The target was the FAD assembly factor SdhE.

Target sequence: MGDGKVLSATELKRQIWHSRRGMLELDVLLEPFARNELANLAGHEQQVYIRLLAHQDPDIFAWLMGNAKCPDQDLASMVERIQHYAASGFST

Starting nanobody, numbered sequentially along the chain: QVQLVESGGGLVQPGGSLRLSCVASGFTLSPYDIVISGWFRQAPGKEREGLSRILETANDVTSYSDSVKGRFTISRDNAKNTVYLQMNSLKPEDTAVYYCARLVLPGGSRELLEYWGQGTQVTVSS

Predicted starting complex, target first:
């Protein structure tokens, strides 16, 4: 059961909205990923992203900046995806 | 003041290698700043092309364009405030002025700041 059911268009919009945390540093990393990459992930990976968003903003930011260790391997893999998207993205 | 200075350019034969360095000085960064360093190039009459980037985290996260992937390697030495581009298997079409850049999103800000070096010439020719 590696692949869960993919998010509907309505649920994707909800998760993009939840990716705006109110912490500007975090919003810049999360919202573009949610808008442009979340729909392309397998359903189980989408569920990992939702679980990531359930954590506190300082924890998520520390993981994305490599300043703290993720609590499990699925979250660590998701953090790595977000980091790589950010590394490829800041043009103009 | 804030400055990026490239070095390591020059003339090299096809198939050769060069290592570019970009020394950053004058930056005051906090743990909440988001920083991407990168290498770009521009040949005469062409648009500037992005080659490689590092998202500056504790573990550094790198990205490469398809044109250089497998041939070029970006790295950094934080203690020396230096970013490197190792260029292998150089071809005549790699001839360009190479620039390093640093993109900074200061903590608590929506304003992305761009800083550029003056460039270093790389010429690949028999």
């Amino acid at each position: 059961m590696g692949d869960g059911k993919v998010l509907s268009a309505t649920e994707l919009k909800r998760q993009i909205w939840h990716s705006r945390r109110g912490m500007l540093e975090l919003d810049v990393l999360l919202e573009p990923f949610a808008r442009n990459e979340l729909a392309n992930l397998a359903g189980h990976e989408q569920q990992v992203y939702i679980r990531l968003l359930a954590h506190q903003d300082p924890d998520i930011f520390a993981w994305l900046m490599g300043n703290a260790k993720c609590p499990d391997q699925d979250l660590a893999s998701m953090v790595e995806r977000i980091q790589h998207y950010a590394a490829s993205g800041f043009s103009t | 003041q804030v400055q990026l200075v490239e070095s390591g350019g020059g003339l090299v034969q096809p198939g050769g290698s060069l290592r570019l360095s970009c020394v950053a000085s004058g930056f005051t960064l906090s743990p909440y700043d988001i920083v991407i360093s990168g290498w770009f190039r521009q040949a005469p009459g062409k648009e500037r092309e992005g080659l490689s980037r590092i998202l500056e985290t504790a573990n550094d996260v790198t990205s490469y364009s398809d044109s250089v992937k497998g041939r070029f390697t970006i790295s950094r030495d934080n203690a020396k405030n230096t970013v490197y581009l190792q260029m292998n298997s150089l071809k005549p079409e790699d001839t360009a002025v190479y620039y390093c850049a640093r993109l900074v999103l200061p903590g608590g800000s929506r304003e992305l700041l761009e800083y550029w070096g003056q460039g270093t010439q790389v010429t690949v020719s028999s």

All structures and binding changes here were predicted by computer, not measured in the lab.

Round 1 made three swaps in the nanobody: Tyr32 to Asn in CDR1, and Leu105 to Val and Gly107 to Ser in CDR3. Tyr32 had rested on the target's Phe61 and Leu105 on its Val28, while Gly107 only grazed its Glu25. Predicted affinity went up, so this variant became the parent, the design on which further swaps were made. Ser107 hydrogen-bonded to target Glu25, Val105 sat against Leu24, Glu25 and Val28, and Asn32 kept the Phe61 contact. Offering the carboxylate a hydroxyl probably helped, though no swap was tested alone.

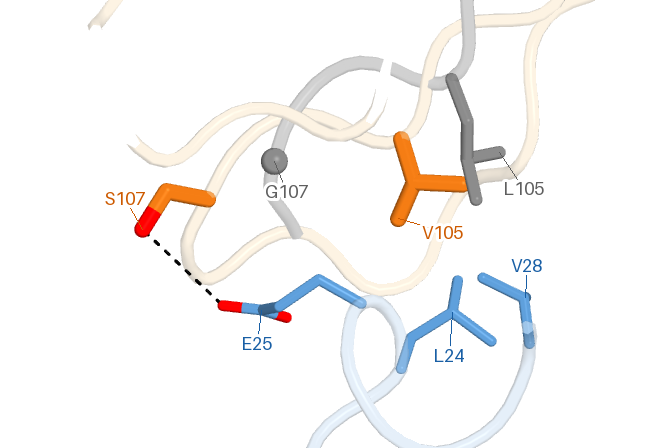
Leu105 to Val and Gly107 to Ser, with old side chains gray, new ones orange, and target Leu24, Glu25 and Val28 blue. Dashes in these pictures mark polar contacts in a single prediction; the text counts only contacts that most of the models share.

Round 2 tried Arg53 to Asp in CDR2, with Ser107 to Tyr and Arg110 to Ser in CDR3. Ser107 held the bond to target Glu25, while Arg53 brushed Ala87 and Phe90, and Arg110 brushed Leu24. Modelled binding was greatly diminished. The nanobody could not be placed reliably, so the loss of the small serine was only one suspect.

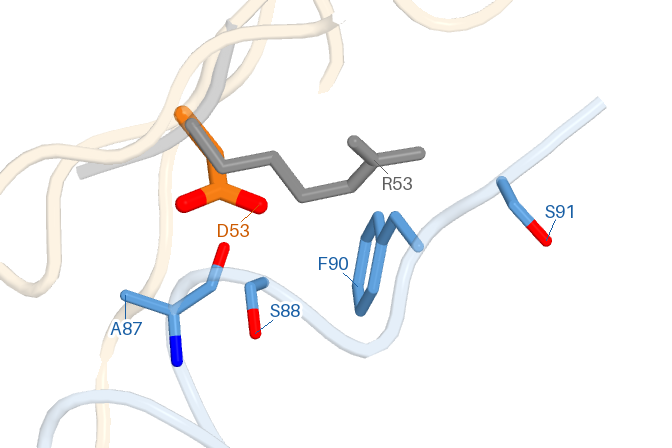
Arg53 to Asp, overlaid on the parent's pose near target Ala87, Ser88 and Phe90.

Round 3 combined Asn32 to Ile, Ile34 to Tyr and Leu55 to Trp. Asn32 lay on target Phe61, its CDR1 neighbor Ile34 nestled among Glu25, Val28, Leu29, Phe61 and Met65, and Leu55 in CDR2 met Gln83. The takeaway was that predicted binding deteriorated badly. No trustworthy complex emerged, perhaps because the larger rings did not suit spaces shaped around aliphatic side chains.

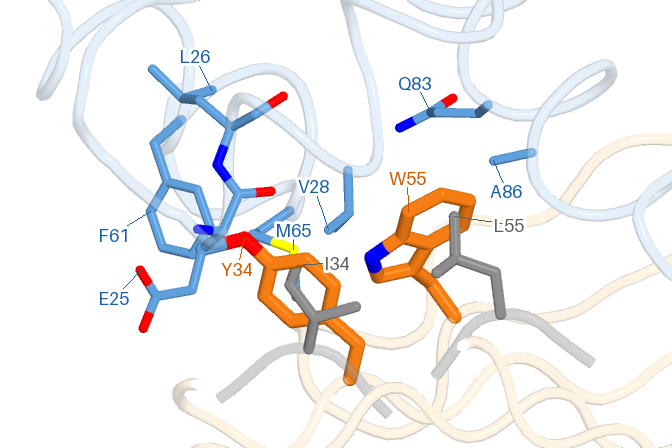
Ile34 to Tyr and Leu55 to Trp, with target Glu25, Phe61, Met65 and Gln83.

In round 4, the swaps were Glu56 to Asp and Thr62 to Ile in CDR2, plus Arg110 to Tyr. The old residues made only glancing contact with the target: Glu56 with Met65, Thr62 with His84 and Ala87, and Arg110 with Leu24. The combination was predicted to lower affinity. The replacements stayed just as peripheral, and although the binder's Ile34 lost touch with Met65, the contacts gave no clear explanation.

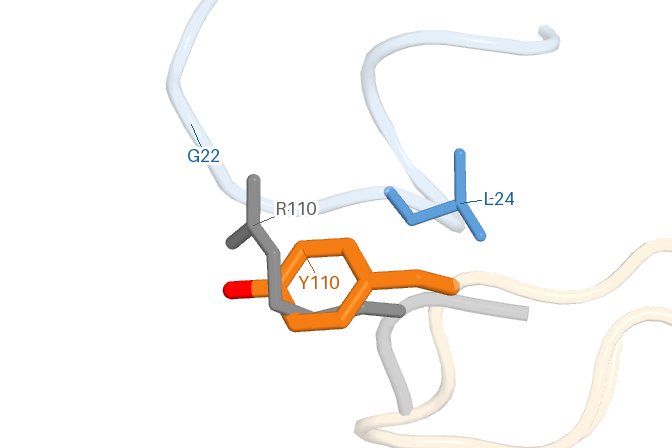
Arg110 to Tyr beside target Gly22 and Leu24.

Round 5 paired two reversions, Asn32 to Tyr and Val105 to Leu, with Pro106 to Leu. Asn32 had leaned on target Phe61 and Val105 on Leu24, Glu25 and Val28, while Pro106 skimmed Glu25. Next to the parent, this variant was expected to bind worse. Leu105 kept the same partners, but Tyr32 hardly reached Phe61, Leu106 found no lasting contact, and Ile34 lost Met65. The bulkier residues may have seated CDR1 less snugly.

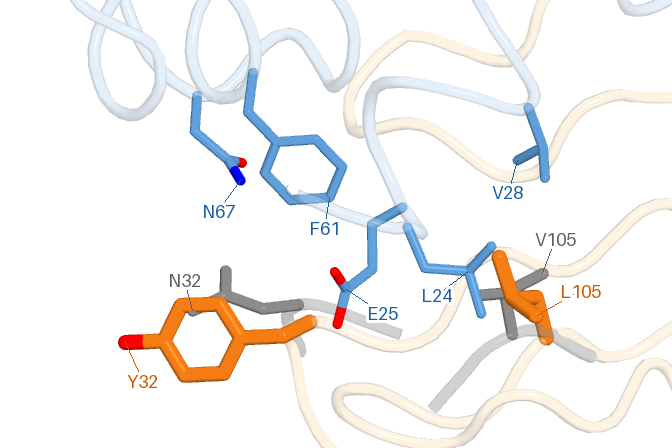
Val105 to Leu and Asn32 to Tyr, with target Leu24, Glu25, Val28 and Phe61.

Round 6 introduced two acids, Pro31 to Glu and Ser107 to Asp. Pro31 in CDR1 lay at the fringe of target Met65, and Ser107 was bonded to Glu25. Against the parent, the variant lost on predicted affinity. Glu31 remained marginal, while Asp107 put a negative charge beside Glu25. Trading a hydrogen bond for repulsion was the likely cost.

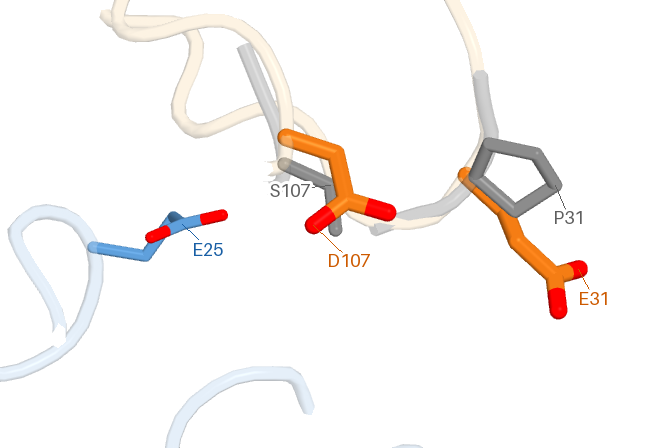
Ser107 to Asp and Pro31 to Glu, with target Glu25.

Round 7 tested Leu55 to Phe, Ala58 to Ser and Pro106 to Leu. Leu55 touched target Gln83, and Pro106 grazed Glu25. Ala58, in CDR2, lay against Gly66 and shared a backbone-to-backbone hydrogen bond with Met65. Predicted affinity stayed about the same, and the parent was kept. Phe55 spread across target Leu29, Met65, Gln83, Ala86 and Ala87, and Ser58 added a bond to the Gly66 backbone. There was apparently room here, but extra contacts brought no net gain.

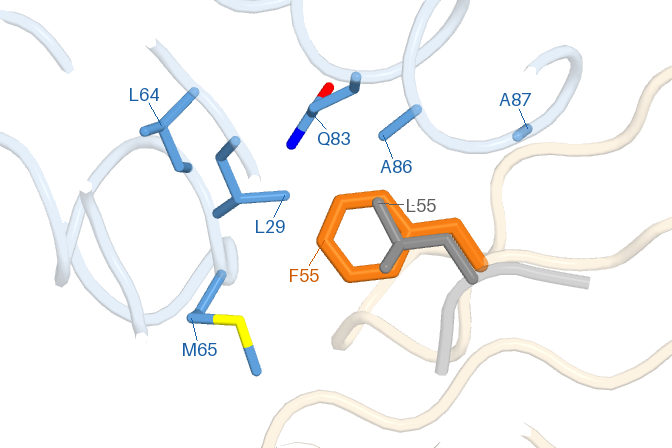
Leu55 to Phe among target Leu29, Met65, Gln83, Ala86 and Ala87.

Round 8 brought Ile34 to Tyr, Val61 to Met and Gly108 to Asn. Ile34 occupied the largely greasy patch around target Leu29 and Phe61, Val61 in CDR2 rested on Gln83, His84 and Ala87, and the Gly108 backbone bonded to Glu25. Computed binding was sharply diminished, and no dependable pose remained. Both designs with Tyr34 had now ended this way, suggesting that its rigid, polar-tipped ring suited the patch poorly.

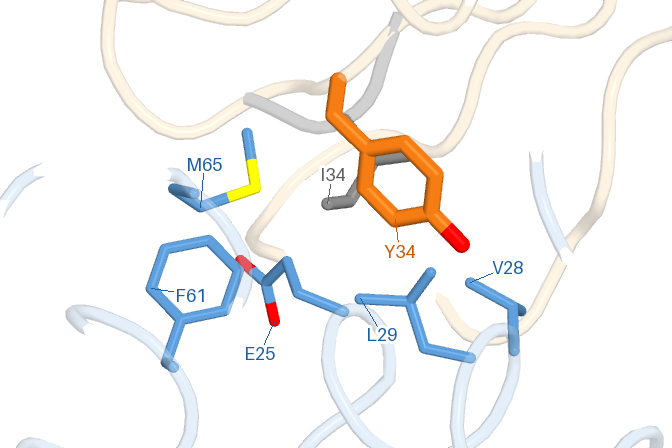
Ile34 to Tyr among target Glu25, Val28, Leu29, Phe61 and Met65.

Round 9 stayed within CDR3, with Pro106 to Leu and Leu112 to Trp. Pro106 had only skimmed target Glu25, and Leu112 had barely reached Leu24 and Val28. Here predicted binding improved greatly, and the variant became the new parent. Trp112 settled against target Val28 and Thr92, and the binder's Arg110 now pressed on Leu24. Leu106 stayed peripheral and had already appeared in two variants without a gain, so the broad indole, spanning a gap that leucine could not, was the likelier cause.

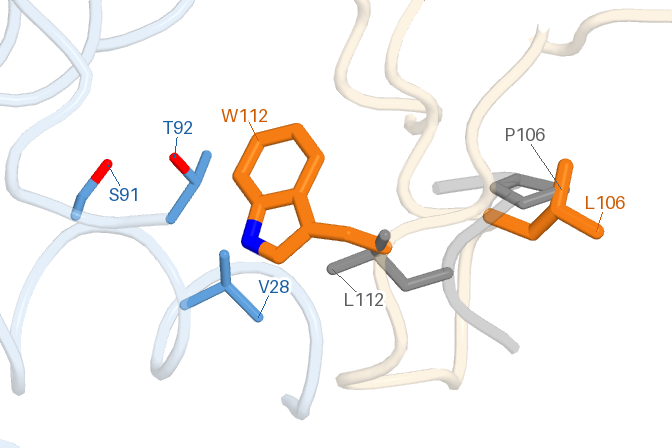
Leu112 to Trp and Pro106 to Leu, with the old binder overlaid on the new pose near target Val28, Ser91 and Thr92.

Round 10 changed Ser107 to Tyr and Ser109 to Arg. The first serine bonded to target Glu25, and the second hovered at the edge of Leu24, Glu25 and Val28. The pair came out as strongly affinity-lowering in the prediction. Tyr107 lay against Glu25 without the hydrogen bond, while Arg109 stayed as loosely engaged as the serine had been. That pointed to position 107, where a short hydroxyl seemed to have the reach needed.

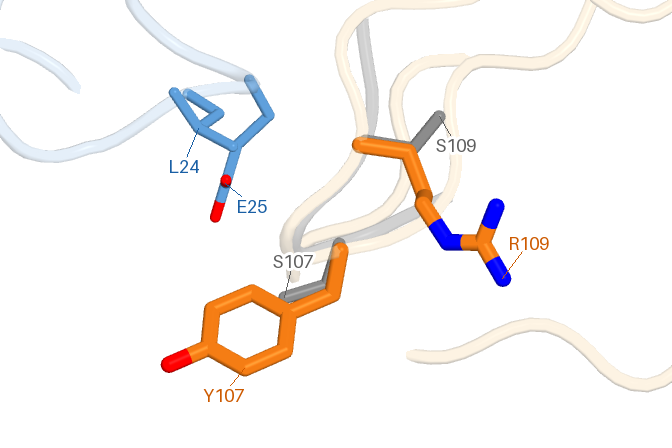
Ser109 to Arg and Ser107 to Tyr beside target Leu24 and Glu25.

Round 11 took Ala58 to Thr and Trp112 to Thr. Ala58 had held target Met65 and Gly66, and Trp112 had covered Val28 and Thr92. Compared with the parent, the variant was modelled to bind far worse. Thr58 gained hydrogen bonds to Met65, Gly66 and Asn67, but Thr112 merely brushed Leu24, the nanobody shifted, and Gly108 lost its bond to Glu25. The new polar contacts probably could not make up for the missing ring.

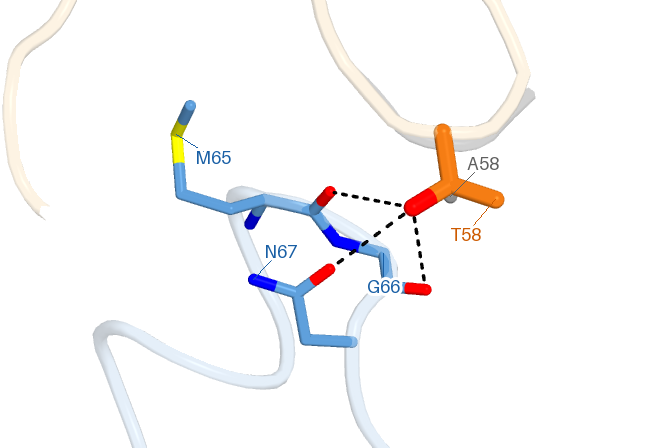
Ala58 to Thr beside target Met65, Gly66 and Asn67.

Round 12 combined Thr57 to Phe in CDR2 with Leu103 to Ser and Ser109 to Tyr in CDR3. Thr57 sat on target Met65, Leu103 lightly touched Thr92, and Ser109 skirted the helix carrying Glu25. The variant lost to the parent on computed affinity. Phe57 still met only Met65, neither new CDR3 residue kept a stable contact, and the binder's Ala58 traded Gly66 for Gln83. The ring may have nudged CDR2, but the cause was unclear.

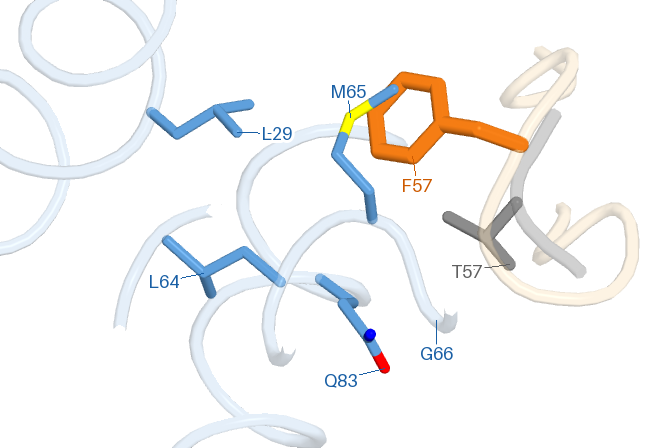
Thr57 to Phe, with target Leu64, Met65, Gly66 and Gln83.

Round 13 tried Arg53 to Gly, Thr62 to Leu and Gly108 to Pro. In this parent, Arg53 lay along target Ala87 and Gly89 and bonded to the Ser88 backbone, Thr62 grazed His84, and Gly108 bonded to Glu25. Predicted affinity went down. Gly53 kept only faint contacts, Pro108 disengaged, and Arg110 lost a salt bridge to target Asp27, despite new contacts forming around Phe90. Proline has no backbone NH to donate, which plausibly explained the broken bond to Glu25.

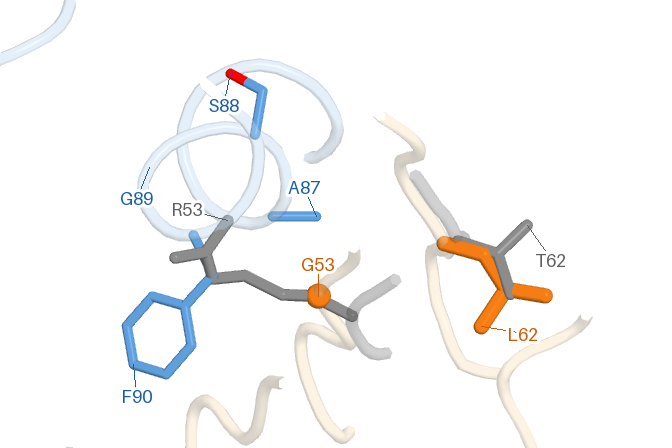
Arg53 to Gly and Thr62 to Leu, with target Ala87, Ser88, Gly89 and Phe90.

Round 14 swapped Ala58 to Pro and Trp112 to Leu. Ala58 supplied the backbone bond to target Met65, and Trp112 the contacts with Val28 and Thr92. The mutant's modelled binding was much diminished. Pro58 lost that bond, as expected without an amide hydrogen, and Leu112 scarcely reached the target. Ser107 and Gly108 also lost their bonds to Glu25, so both CDR2 and CDR3 seemed to have loosened.

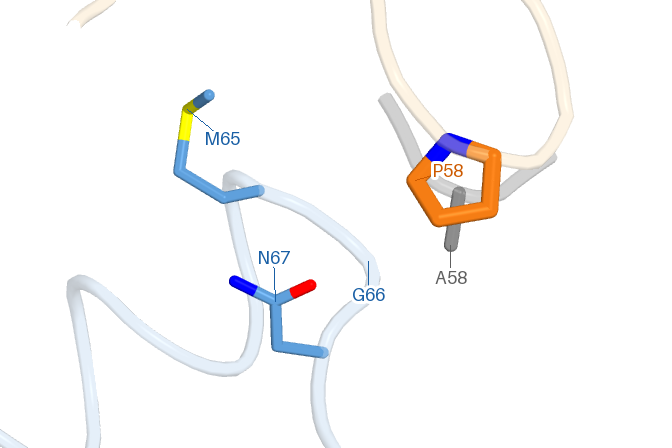
Ala58 to Pro beside target Met65, Gly66 and Asn67.

Round 15 involved Ile34 to Trp, Gly108 to Ile and Arg110 to His. Ile34 touched target Glu25, Val28, Leu29 and Phe61, and Gly108 bonded to Glu25. Arg110 stretched over Leu24 and Val28 and paired with Asp27. The upshot was that predicted binding deteriorated. Trp34 fitted into a shifted pose, adding Met65 and a bond to the Glu25 backbone, but His110 kept only Leu24, and positions 107 and 108 both lost their hydrogen bonds. The CDR3 losses probably outweighed anything Trp34 offered.

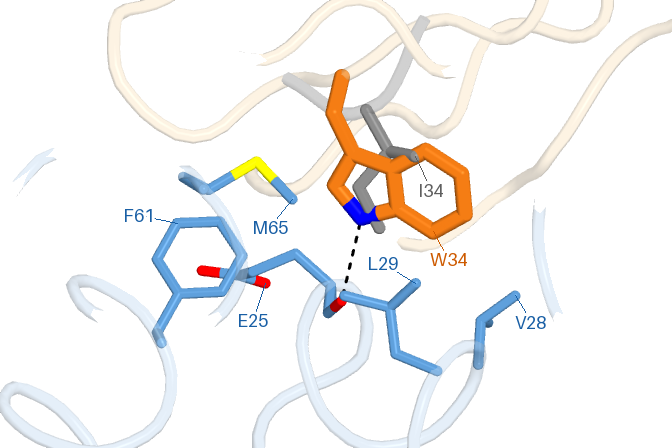
Ile34 to Trp among target Glu25, Val28, Leu29, Phe61 and Met65.

Round 16 tested Val61 to Gln, Ser109 to Ile and Trp112 to Ile. Val61 rested on target Gln83 and His84, Ser109 lay loosely near Leu24, and Trp112 spanned Val28 and Thr92. The set was predicted to lower affinity steeply. Gln61 lost His84, Ile109 had no consistent partner, and Ile112 reached Leu24 and Val28 but not Thr92. The pose moved, breaking the Gly108 bond and the Arg110 salt bridge. Being hydrophobic was apparently not enough at position 112.

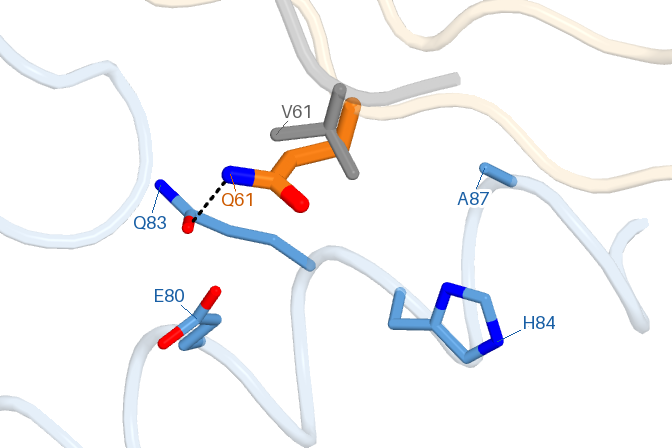
Val61 to Gln, with target Glu80, Gln83, His84 and Ala87.

Round 17 made the swaps Ile34 to Ala, Ser109 to Arg and Arg110 to Gln. Ile34 filled the patch by target Leu29 and Phe61, Ser109 sat at the rim, and Arg110 paired with Asp27. Beside the parent, this variant was expected to bind far worse. There was no reliable complex to inspect, but shrinking a hydrophobic anchor while removing a salt bridge would be a plausible cause.

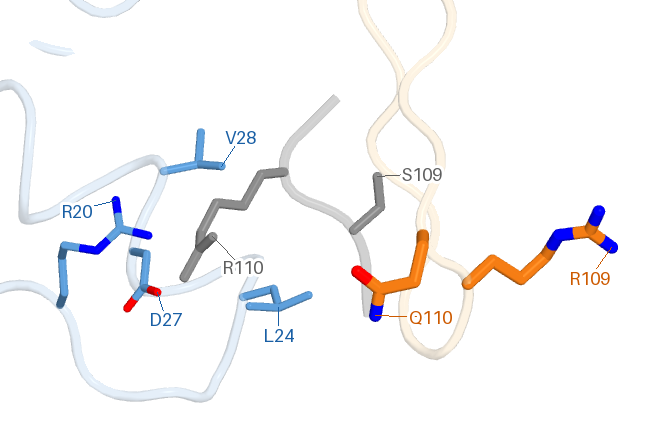
Arg110 to Gln and Ser109 to Arg, overlaid on the parent's pose near target Arg20, Leu24, Asp27 and Val28.

Round 18 combined Asp33 to Ser in CDR1 with Leu106 to Trp and Ser109 to Arg. All three old residues only brushed the target: Asp33 at Met65, Leu106 at Glu25, and Ser109 at Leu24, Glu25 and Val28. The variant won on predicted affinity and replaced the parent. The new side chains remained peripheral, though the binder's Asn32 moved from Phe61 to Met23 and Glu25, and framework Ser63 bonded to the Ala87 backbone. Direct contacts did not explain the gain. A more positive binder may have suited the acidic Glu25 and Asp27, provided the anchors altered alongside Arg109 in rounds 10 and 17 were intact.

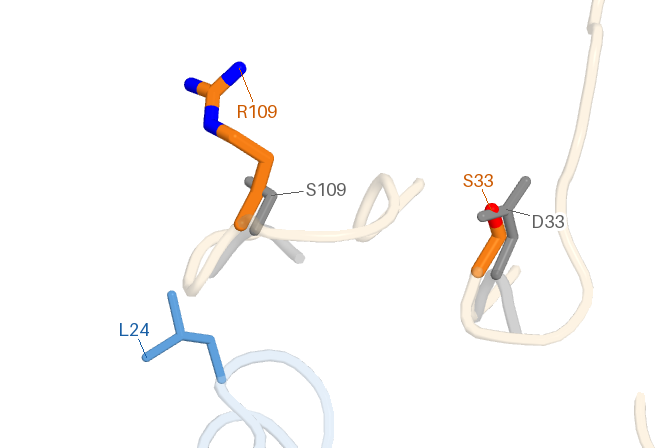
Ser109 to Arg and Asp33 to Ser, with target Leu24.

The round 18 design was the best overall, with a confidently modelled interface and far better predicted binding than the start. It carried Asn32, Val105 and Ser107 from round 1, Trp112 from round 9, and Ser33, Trp106 and Arg109 from round 18.

Final sequence: QVQLVESGGGLVQPGGSLRLSCVASGFTLSPNSIVISGWFRQAPGKEREGLSRILETANDVTSYSDSVKGRFTISRDNAKNTVYLQMNSLKPEDTAVYYCARLVVWSGRREWLEYWGQGTQVTVSS

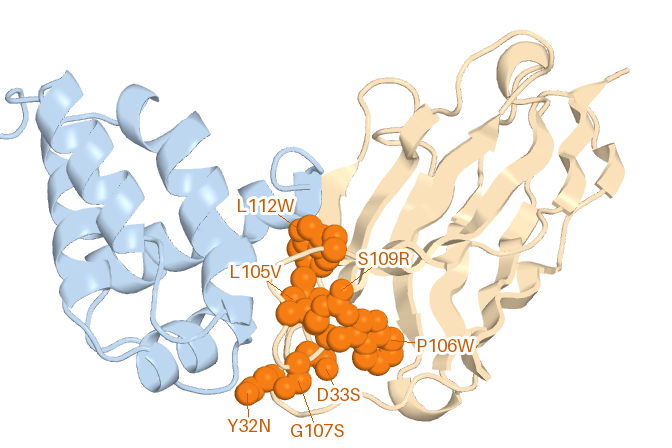
The whole final complex, with the target pale blue, the binder pale orange, and side chains that differ from the start as orange spheres.

Taken together, the predictions favored a binder that gripped the SdhE helix around Glu25 and Val28, although swaps always came in groups and each position's role was inferred. In CDR3, that meant a small hydroxyl at 107 and glycine at 108 to bond with target Glu25, arginine at 110 to pair with Asp27, and tryptophan at 112 to span Val28 and Thr92. Compact hydrophobic side chains suited binder positions 34, 61 and 105. In CDR2, a small residue with a free backbone NH at 58 held target Met65, while Arg53 lay along Ala87 and Gly89.

The predictions went against designs with an acid or tyrosine at binder position 107, proline at 58, a smaller side chain at 112, or any of the tested replacements for Ile34, Gly108 or Arg110. Adding contacts in CDR2 was not enough to raise predicted affinity, and the rim positions 33, 106 and 109 looked like the safer places to vary size and charge.